Mutations in a minibinder against a putative gamma-glutamylcyclotransferase

The target, a putative gamma-glutamylcyclotransferase from Agaricales: MASAFFYGTLMHPKILLTVINNDGKHLRITPAILLNYTRHRVKRCEYPGIVPFERGRKLFDRELDQDERSVRGTLVTGLTEGDLDYLDQFEGSEYNRVRVDVHPLGELLDISNHSIEDDSTYLPPVPPPIRNPDDLSRPVQADTYVYIDSFNLEPKLWSFEDFVRHNAWRWHGKEAGRNPDIAEIDRRKAQSAQNGSASPSPLV

The starting binder, 71 residues long: SNLTPAENREAIHALKIRLLKLMQLEDFDAAEGERLAAQLKSKSSADPDYARDLREFIEALEARIREKAAQ

Co-folded model of the target and the binder:
Amino acid sequence: MASAFFYGTLMHPKILLTVINNDGKHLRITPAILLNYTRHRVKRCEYPGIVPFERGRKLFDRELDQDERSVRGTLVTGLTEGDLDYLDQFEGSEYNRVRVDVHPLGELLDISNHSIEDDSTYLPPVPPPIRNPDDLSRPVQADTYVYIDSFNLEPKLWSFEDFVRHNAWRWHGKEAGRNPDIAEIDRRKAQSAQNGSASPSPLV
Amino acid sequence: SNLTPAENREAIHALKIRLLKLMQLEDFDAAEGERLAAQLKSKSSADPDYARDLREFIEALEARIREKAAQ
């Protein structure tokens, strides 16, 4: 069995289960962080790609801070070879599947028991500043999908908040605004950004 | 053509994948999305084992297609 880290549309459990074509009763999920990668929008698409920091940094003429060189996503455990075959077919030739270390942010929960209207337990929180990577949980090995052609990535970081606003899990949560917990999370994230100088941080 | 239940399930899965990929394009063809969604709806109606699980997916997908077409 294998673990994988997702950082785009497949973070939403119902979309993941659709792609792997099963009920996911063998799977567990938690929010997680991948260090030393950058996430970008793929040119002309509404989905992301990640590349190692050494490649991503070449797209910028400034230094990136720890948060900017970290990717928030989900860790899924218990994947079978059949599940990985469906994922490889879905991701296609634009990505390579590689092994990485990720830091879980919470308890692994059964993916099949999640309610779409109560998505707050599996969604990564608004990305808190990572002040000290040594305060993160013990890393876990996982597969992830790394974009091959970094020149086909937009030369800017793709905001997690922007992805959530455009996301499949809002409409895959049956309709926009139907899940008040998701709407409240978005409102709180917007208020934190407007408050300016002090973001919520689990490491503060 | 006359598909076995297993072949019909694979056809349903392939349509779901095509729709998911289509919706992730910045400039996706909403008319093609509607045609694929209609095929998915037809195939799910012919297979009662899938009807309930697919209804929620189809409704969410149609809402997303309408939202994209309005942009």

The binder's first helix lies against target Thr18, Val19, Tyr86 and Phe90, all in helices. The loop after it reaches target Arg41 and Arg44, and the third helix forms salt bridges with target Lys14 and Glu46. All structures and outcomes here are computed, not measured. Each trial mutates the incumbent, the best design so far, and is compared with it.

Trial 1. How is the L25D variant expected to bind compared with the incumbent?

Prediction: More weakly. Leu25, in the binder's loop, only grazes target Arg44 and Cys45, yet with aspartate no reliable complex is modelled. Such light contacts explain little, though a charge may be costly to bury here.

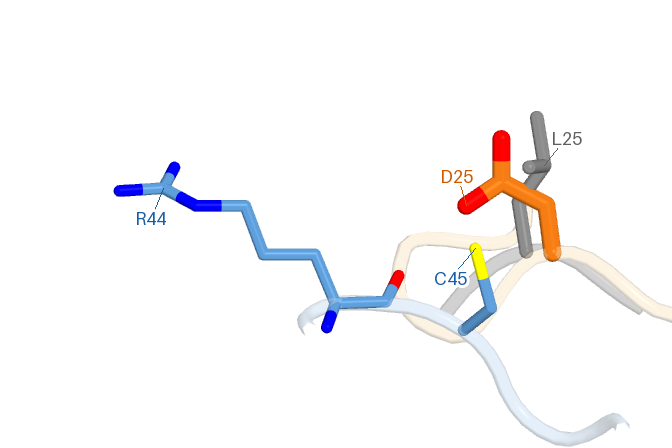
L25D beside target Arg44 and Cys45, with the old side chain gray, the new one orange and target residues blue. In every panel, a dashed line is a polar contact in that particular model; some don't hold up in repeat predictions, and the text doesn't count them.

Trial 2. Which way does the computed affinity move with F57E?

Prediction: Downward. Phe57, on the binder's third helix, brushes target Thr18, and the glutamate variant has no dependable placement. The ring may support the binder's own packing in a way a carboxylate cannot.

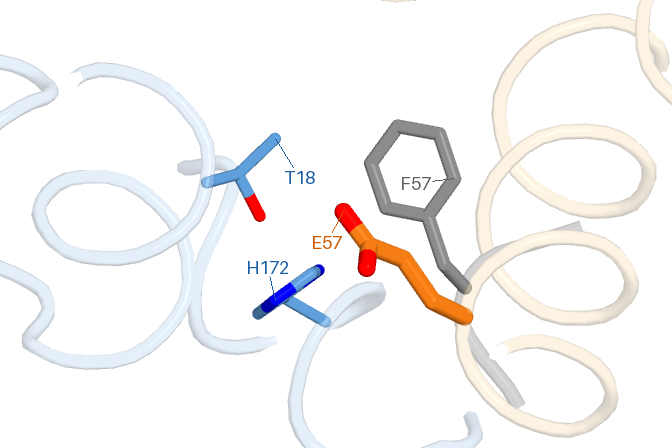
F57E with target Thr18 and His172.

Trial 3. Is modelled binding stronger or weaker with R64F?

Prediction: Stronger, and this variant becomes the incumbent. Arg64, on the binder's third helix, forms a salt bridge with target Glu46 and rests against Trp171, whereas Phe64 meets target Trp169. The binder shifts, its Gln24 reaching target Leu203 and its Glu26 losing a backbone hydrogen bond to target Arg44. Nonpolar packing seems to suit this position better than a charge pair.

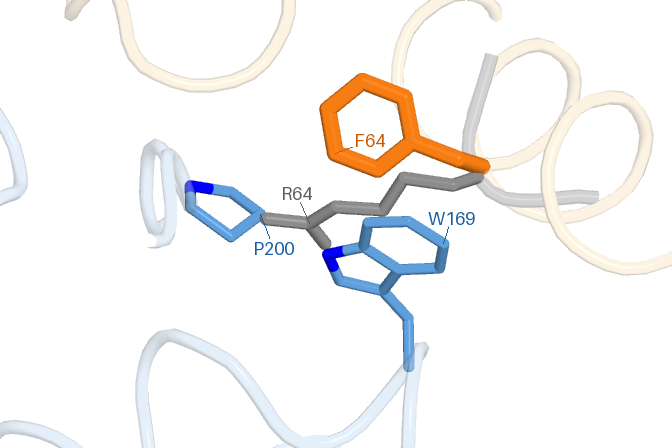
R64F with target Trp169 and Pro200.

Trial 4. Is any binding penalty expected from L20Q?

Prediction: Yes, a large one. Leu20, on the binder's first helix, lightly touches target Ile15, Thr18, Val19 and Phe90. With glutamine the binder's placement becomes uncertain, probably because this largely nonpolar patch offers an amide few hydrogen-bond partners.

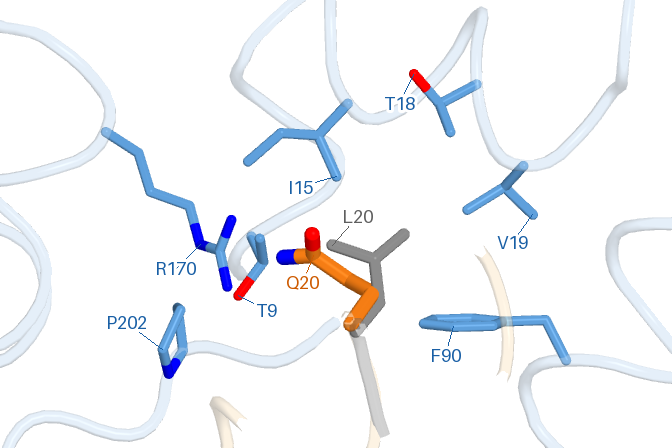
L20Q among target residues including Ile15, Thr18, Val19 and Phe90.

Trial 5. Does F64H raise predicted binding?

Prediction: It doesn't; it lowers it sharply. Binder Phe64 leans on target Trp169, while histidine yields no trustworthy complex. A ring alone appears insufficient when it is smaller and more polar.

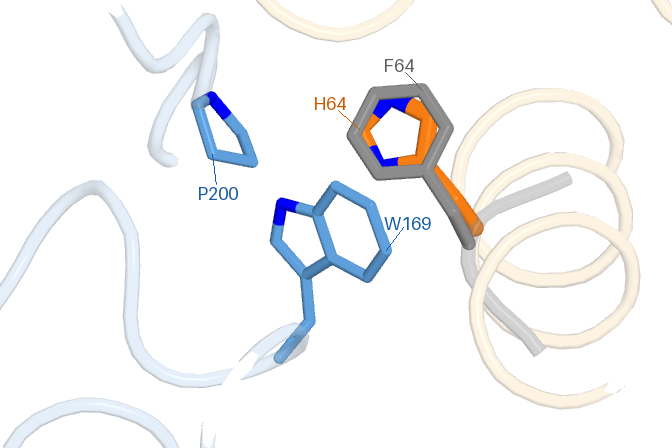
F64H with target Trp169 and Pro200.

Trial 6. How does the modelled binding of L19A/A60G compare with the incumbent's?

Prediction: It is far tighter, and both mutations are carried forward. Position 19, on the binder's first helix, has no lasting target contact before or after. On the third helix, Ala60 grazes target Trp169, while Gly60 skims Arg170, Trp171 and His172. The binder moves, restoring Glu26's backbone bond to target Arg44 and taking Gln24 off target Leu203. Smaller residues may let it settle better, but neither mutation can be credited separately.

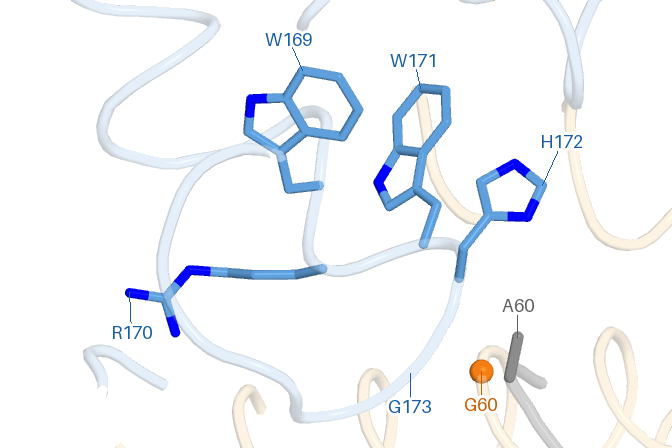
A60G with the target stretch from Trp169 to Gly173.

Trial 7. In which direction does Y50F move the predicted affinity?

Prediction: Nowhere much, so the incumbent stays. Either ring at this third-helix position just reaches target Asn21, suggesting the hydroxyl is dispensable. As the binder shifts, its Glu10 gains a hydrogen bond to Asn21 and its Lys68 nears the like-charged target Arg170, effects that may cancel.

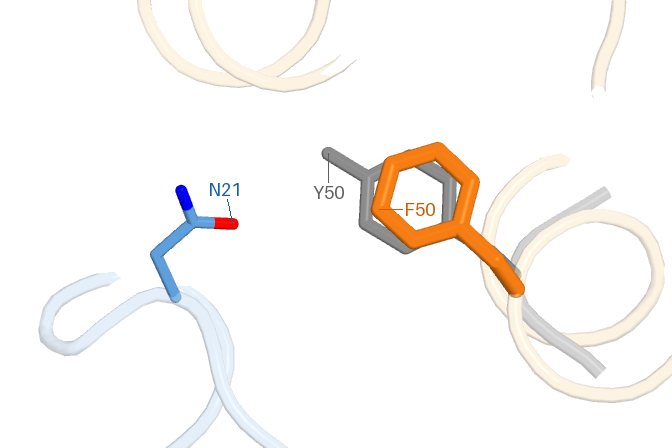
Y50F with target Asn21.

Trial 8. Which word fits the computed binding of M23Q/F57N, stronger or weaker?

Prediction: Weaker, by a wide margin. In the incumbent, first-helix Met23 lies against target Trp171 and Phe57 against target Thr18. With two polar amides in their place, no convincing complex emerges. Lost hydrophobic packing is a likely cause, consistent with F57E, though each mutation's share is unknown.

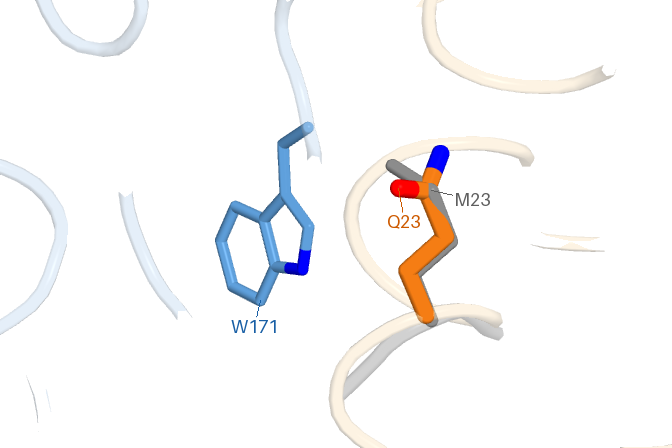
M23Q with target Trp171.

Trial 9. Does E26V carry a predicted binding penalty?

Prediction: None to speak of, and no bonus, so it is not kept. Glu26, in the binder's loop, has a salt bridge to target Arg41, plus packing and a backbone hydrogen bond with Arg44. Valine instead nestles against target Arg44, Cys45 and Glu46, which apparently compensates for the polar bonds.

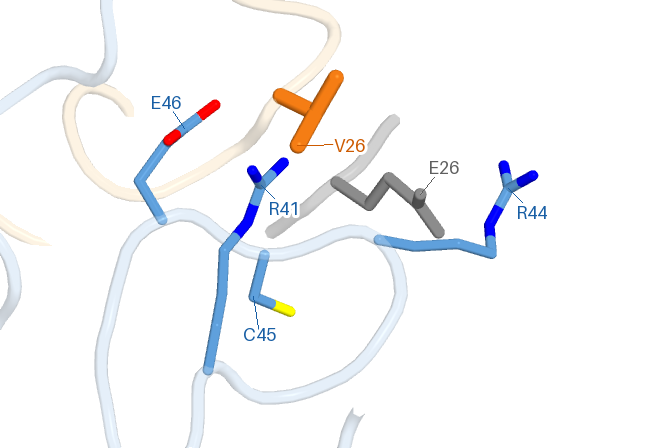
E26V with target Arg41, Arg44, Cys45 and Glu46.

Trial 10. Is L25A/A63W expected to raise binding?

Prediction: No; binding is about flat, and the incumbent stands. Binder Leu25 brushes target Arg44, Cys45 and Glu46, and alanine only Glu46. On the third helix, Ala63 has no persistent contact, while tryptophan reaches target Arg170 and Gly173. A loss may offset a gain, or both may matter little.

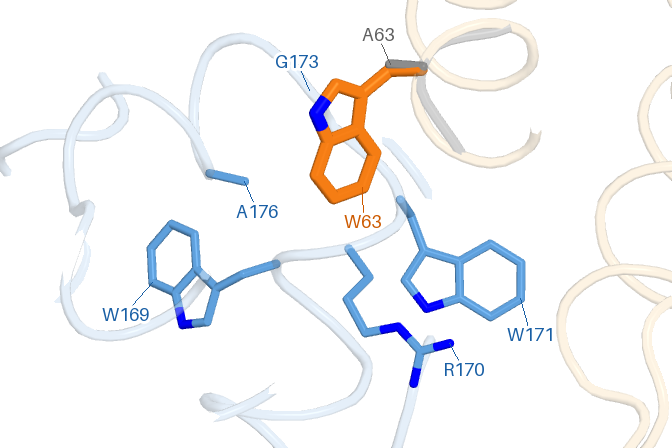
A63W with target residues including Arg170, Trp171 and Gly173.

Trial 11. How is the F64W variant predicted to bind relative to the incumbent?

Prediction: Much as the incumbent does, so phenylalanine stays. Binder Phe64 has no consistent target contact in this incumbent, and tryptophan meets target Trp169. Binder Glu10 gains a hydrogen bond to target Asn21, while Gln24 loses one to target Thr9. Either large hydrophobic ring seems adequate, so touching Trp169 cannot be the whole explanation.

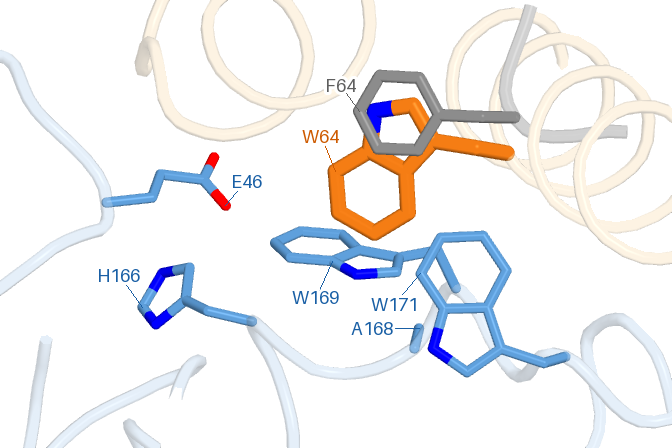
F64W with target residues including His166, Trp169 and Trp171.

Trial 12. Where does the modelled affinity go with Q24T?

Prediction: It stays roughly put, and the mutation is dropped. Gln24, at the end of the binder's first helix, touches and hydrogen-bonds to target Thr9. Threonine loses both contacts as the binder shifts, but keeps the packing against target Tyr47 and the backbone bond to Glu46. The Thr9 contact therefore looks expendable.

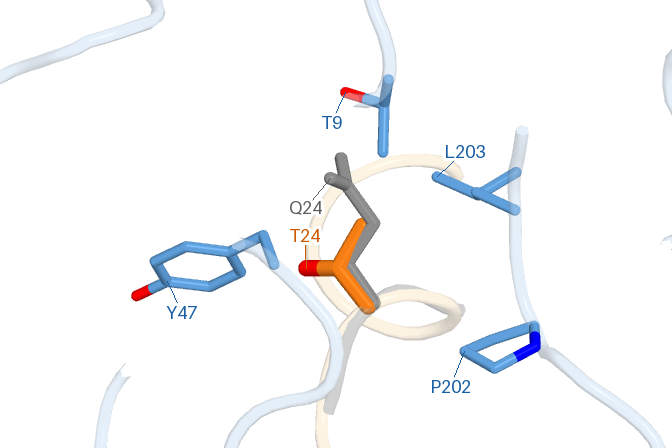
Q24T with target Thr9, Tyr47, Pro202 and Leu203.

Trial 13. Does Q24G make predicted binding stronger or weaker?

Prediction: Stronger, giving a new incumbent. Glycine gives up the contacts with target Thr9 and Tyr47, keeping only the backbone hydrogen bond to Glu46, and the binder repositions. The contacts do not explain the gain; having no side chain may allow a closer fit than glutamine or threonine permits.

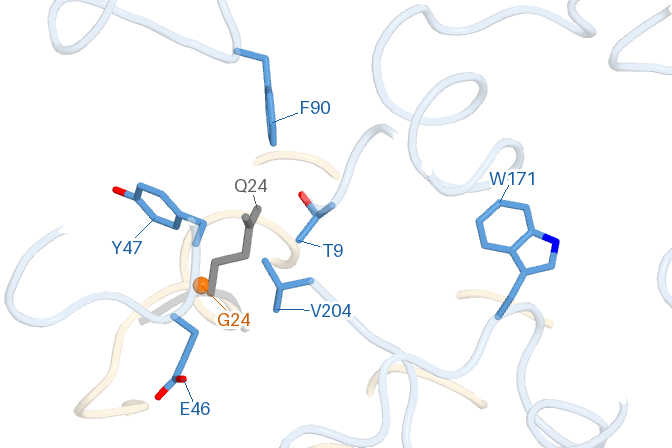
Q24G with target residues including Thr9, Glu46 and Tyr47.

Trial 14. Is there a computed binding penalty from K16Y/G60M?

Prediction: Yes, there is. Position 16, on the binder's first helix, rests on target Thr18 as either lysine or tyrosine. Gly60 now grazes target Pro202, whereas methionine presses against Trp171, and the binder moves. Bulk at 60 may spoil the fit, but the tyrosine could also be responsible.

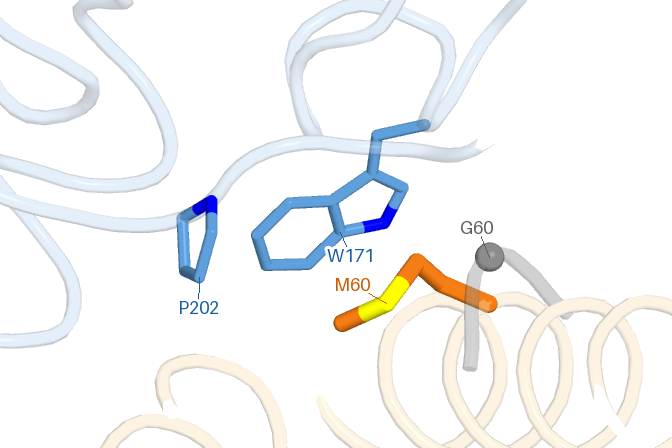
G60M with target Trp171 and Pro202.

Trial 15. Does H13V raise modelled binding?

Prediction: No, it lowers it. His13, on the binder's first helix, hydrogen-bonds to the backbone of target Thr18 and Val19. Valine retains the packing against target Asn21 and Tyr86 but cannot make those bonds, the likely cost. In the shifted complex, binder Ile17 trades target Val19 for Gln89, and binder Lys21 and Tyr50 gain hydrogen bonds to the target's Gln89 backbone and Asn21 respectively, apparently too little to compensate.

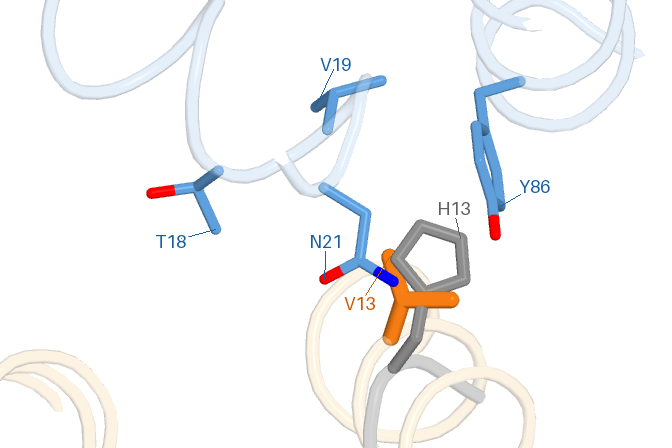
H13V with target Thr18, Val19, Asn21 and Tyr86.

Trial 16. Which way is affinity expected to move with E59R?

Prediction: Essentially nowhere, so Glu59 remains. Neither residue at this third-helix position holds a target contact, which probably explains why charge reversal is tolerated. The binder shifts, and its Arg9 gains a hydrogen bond to the backbone of target Asn21.

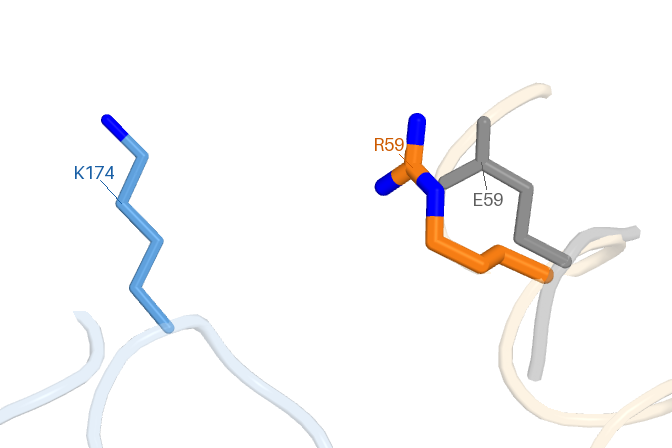
E59R with target Lys174.

Trial 17. Is the computed binding of L20R stronger or weaker?

Prediction: Much weaker. Binder Leu20 sits against target Phe90. Arginine instead hydrogen-bonds to the backbone of target Arg170, His172 and Gly173 and lies along Trp171 and His172. The binder shifts, bringing Phe64 onto target Arg170 and breaking Glu56's salt bridge with target Lys14. As with glutamine, a polar group seems a poor substitute for leucine, even with added bonds.

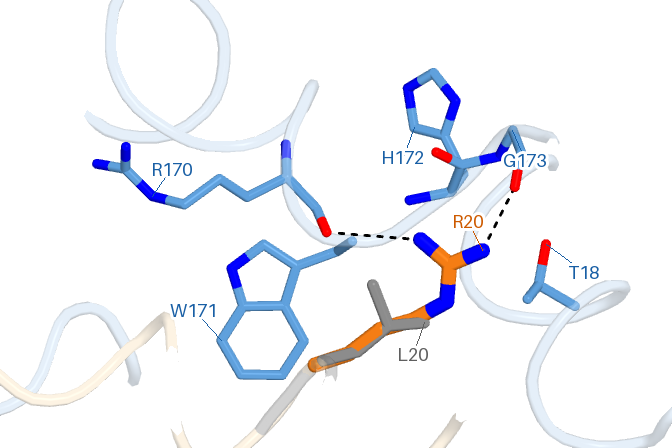
L20R with target Thr18 and Arg170 through Gly173.

The best design is the incumbent from trial 13, which carries L19A/Q24G/A60G/R64F and is predicted, with a confidently modelled interface, to bind far better than the start.

Its sequence: SNLTPAENREAIHALKIRALKLMGLEDFDAAEGERLAAQLKSKSSADPDYARDLREFIEGLEAFIREKAAQ

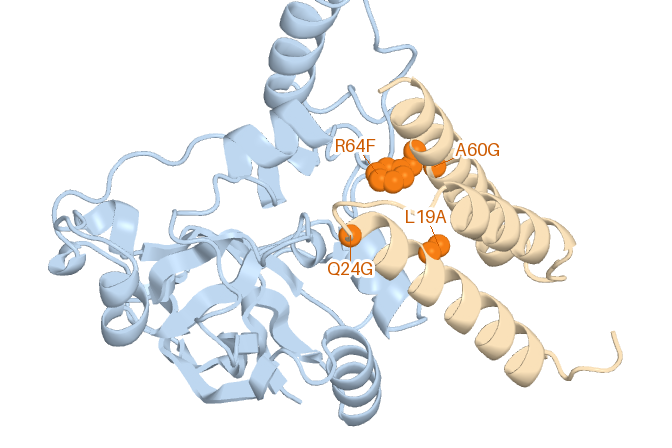
The final complex, with the target pale blue, the binder pale orange and side chains that differ from the start as orange spheres.

The predictions favor a first helix with hydrophobic Ile17 and Leu20 against target Phe90, His13 hydrogen-bonding to the backbone of target Thr18 and Val19, and Lys21 to that of Phe90. Glycine is preferred at binder position 24, while position 26 accepts either glutamate's salt bridge or valine's packing.

On the third helix, they favor Phe57 against target Thr18 and a large hydrophobic ring at 64, which finally rests on target Ser201 and Pro202, with binder Glu56 pairing with target Lys14. Small residues at binder positions 19 and 60 are favored as a pair. The changes to avoid are polar or charged residues at 20 and 57, aspartate at 25, histidine at 64 and loss of hydrogen bonding at 13.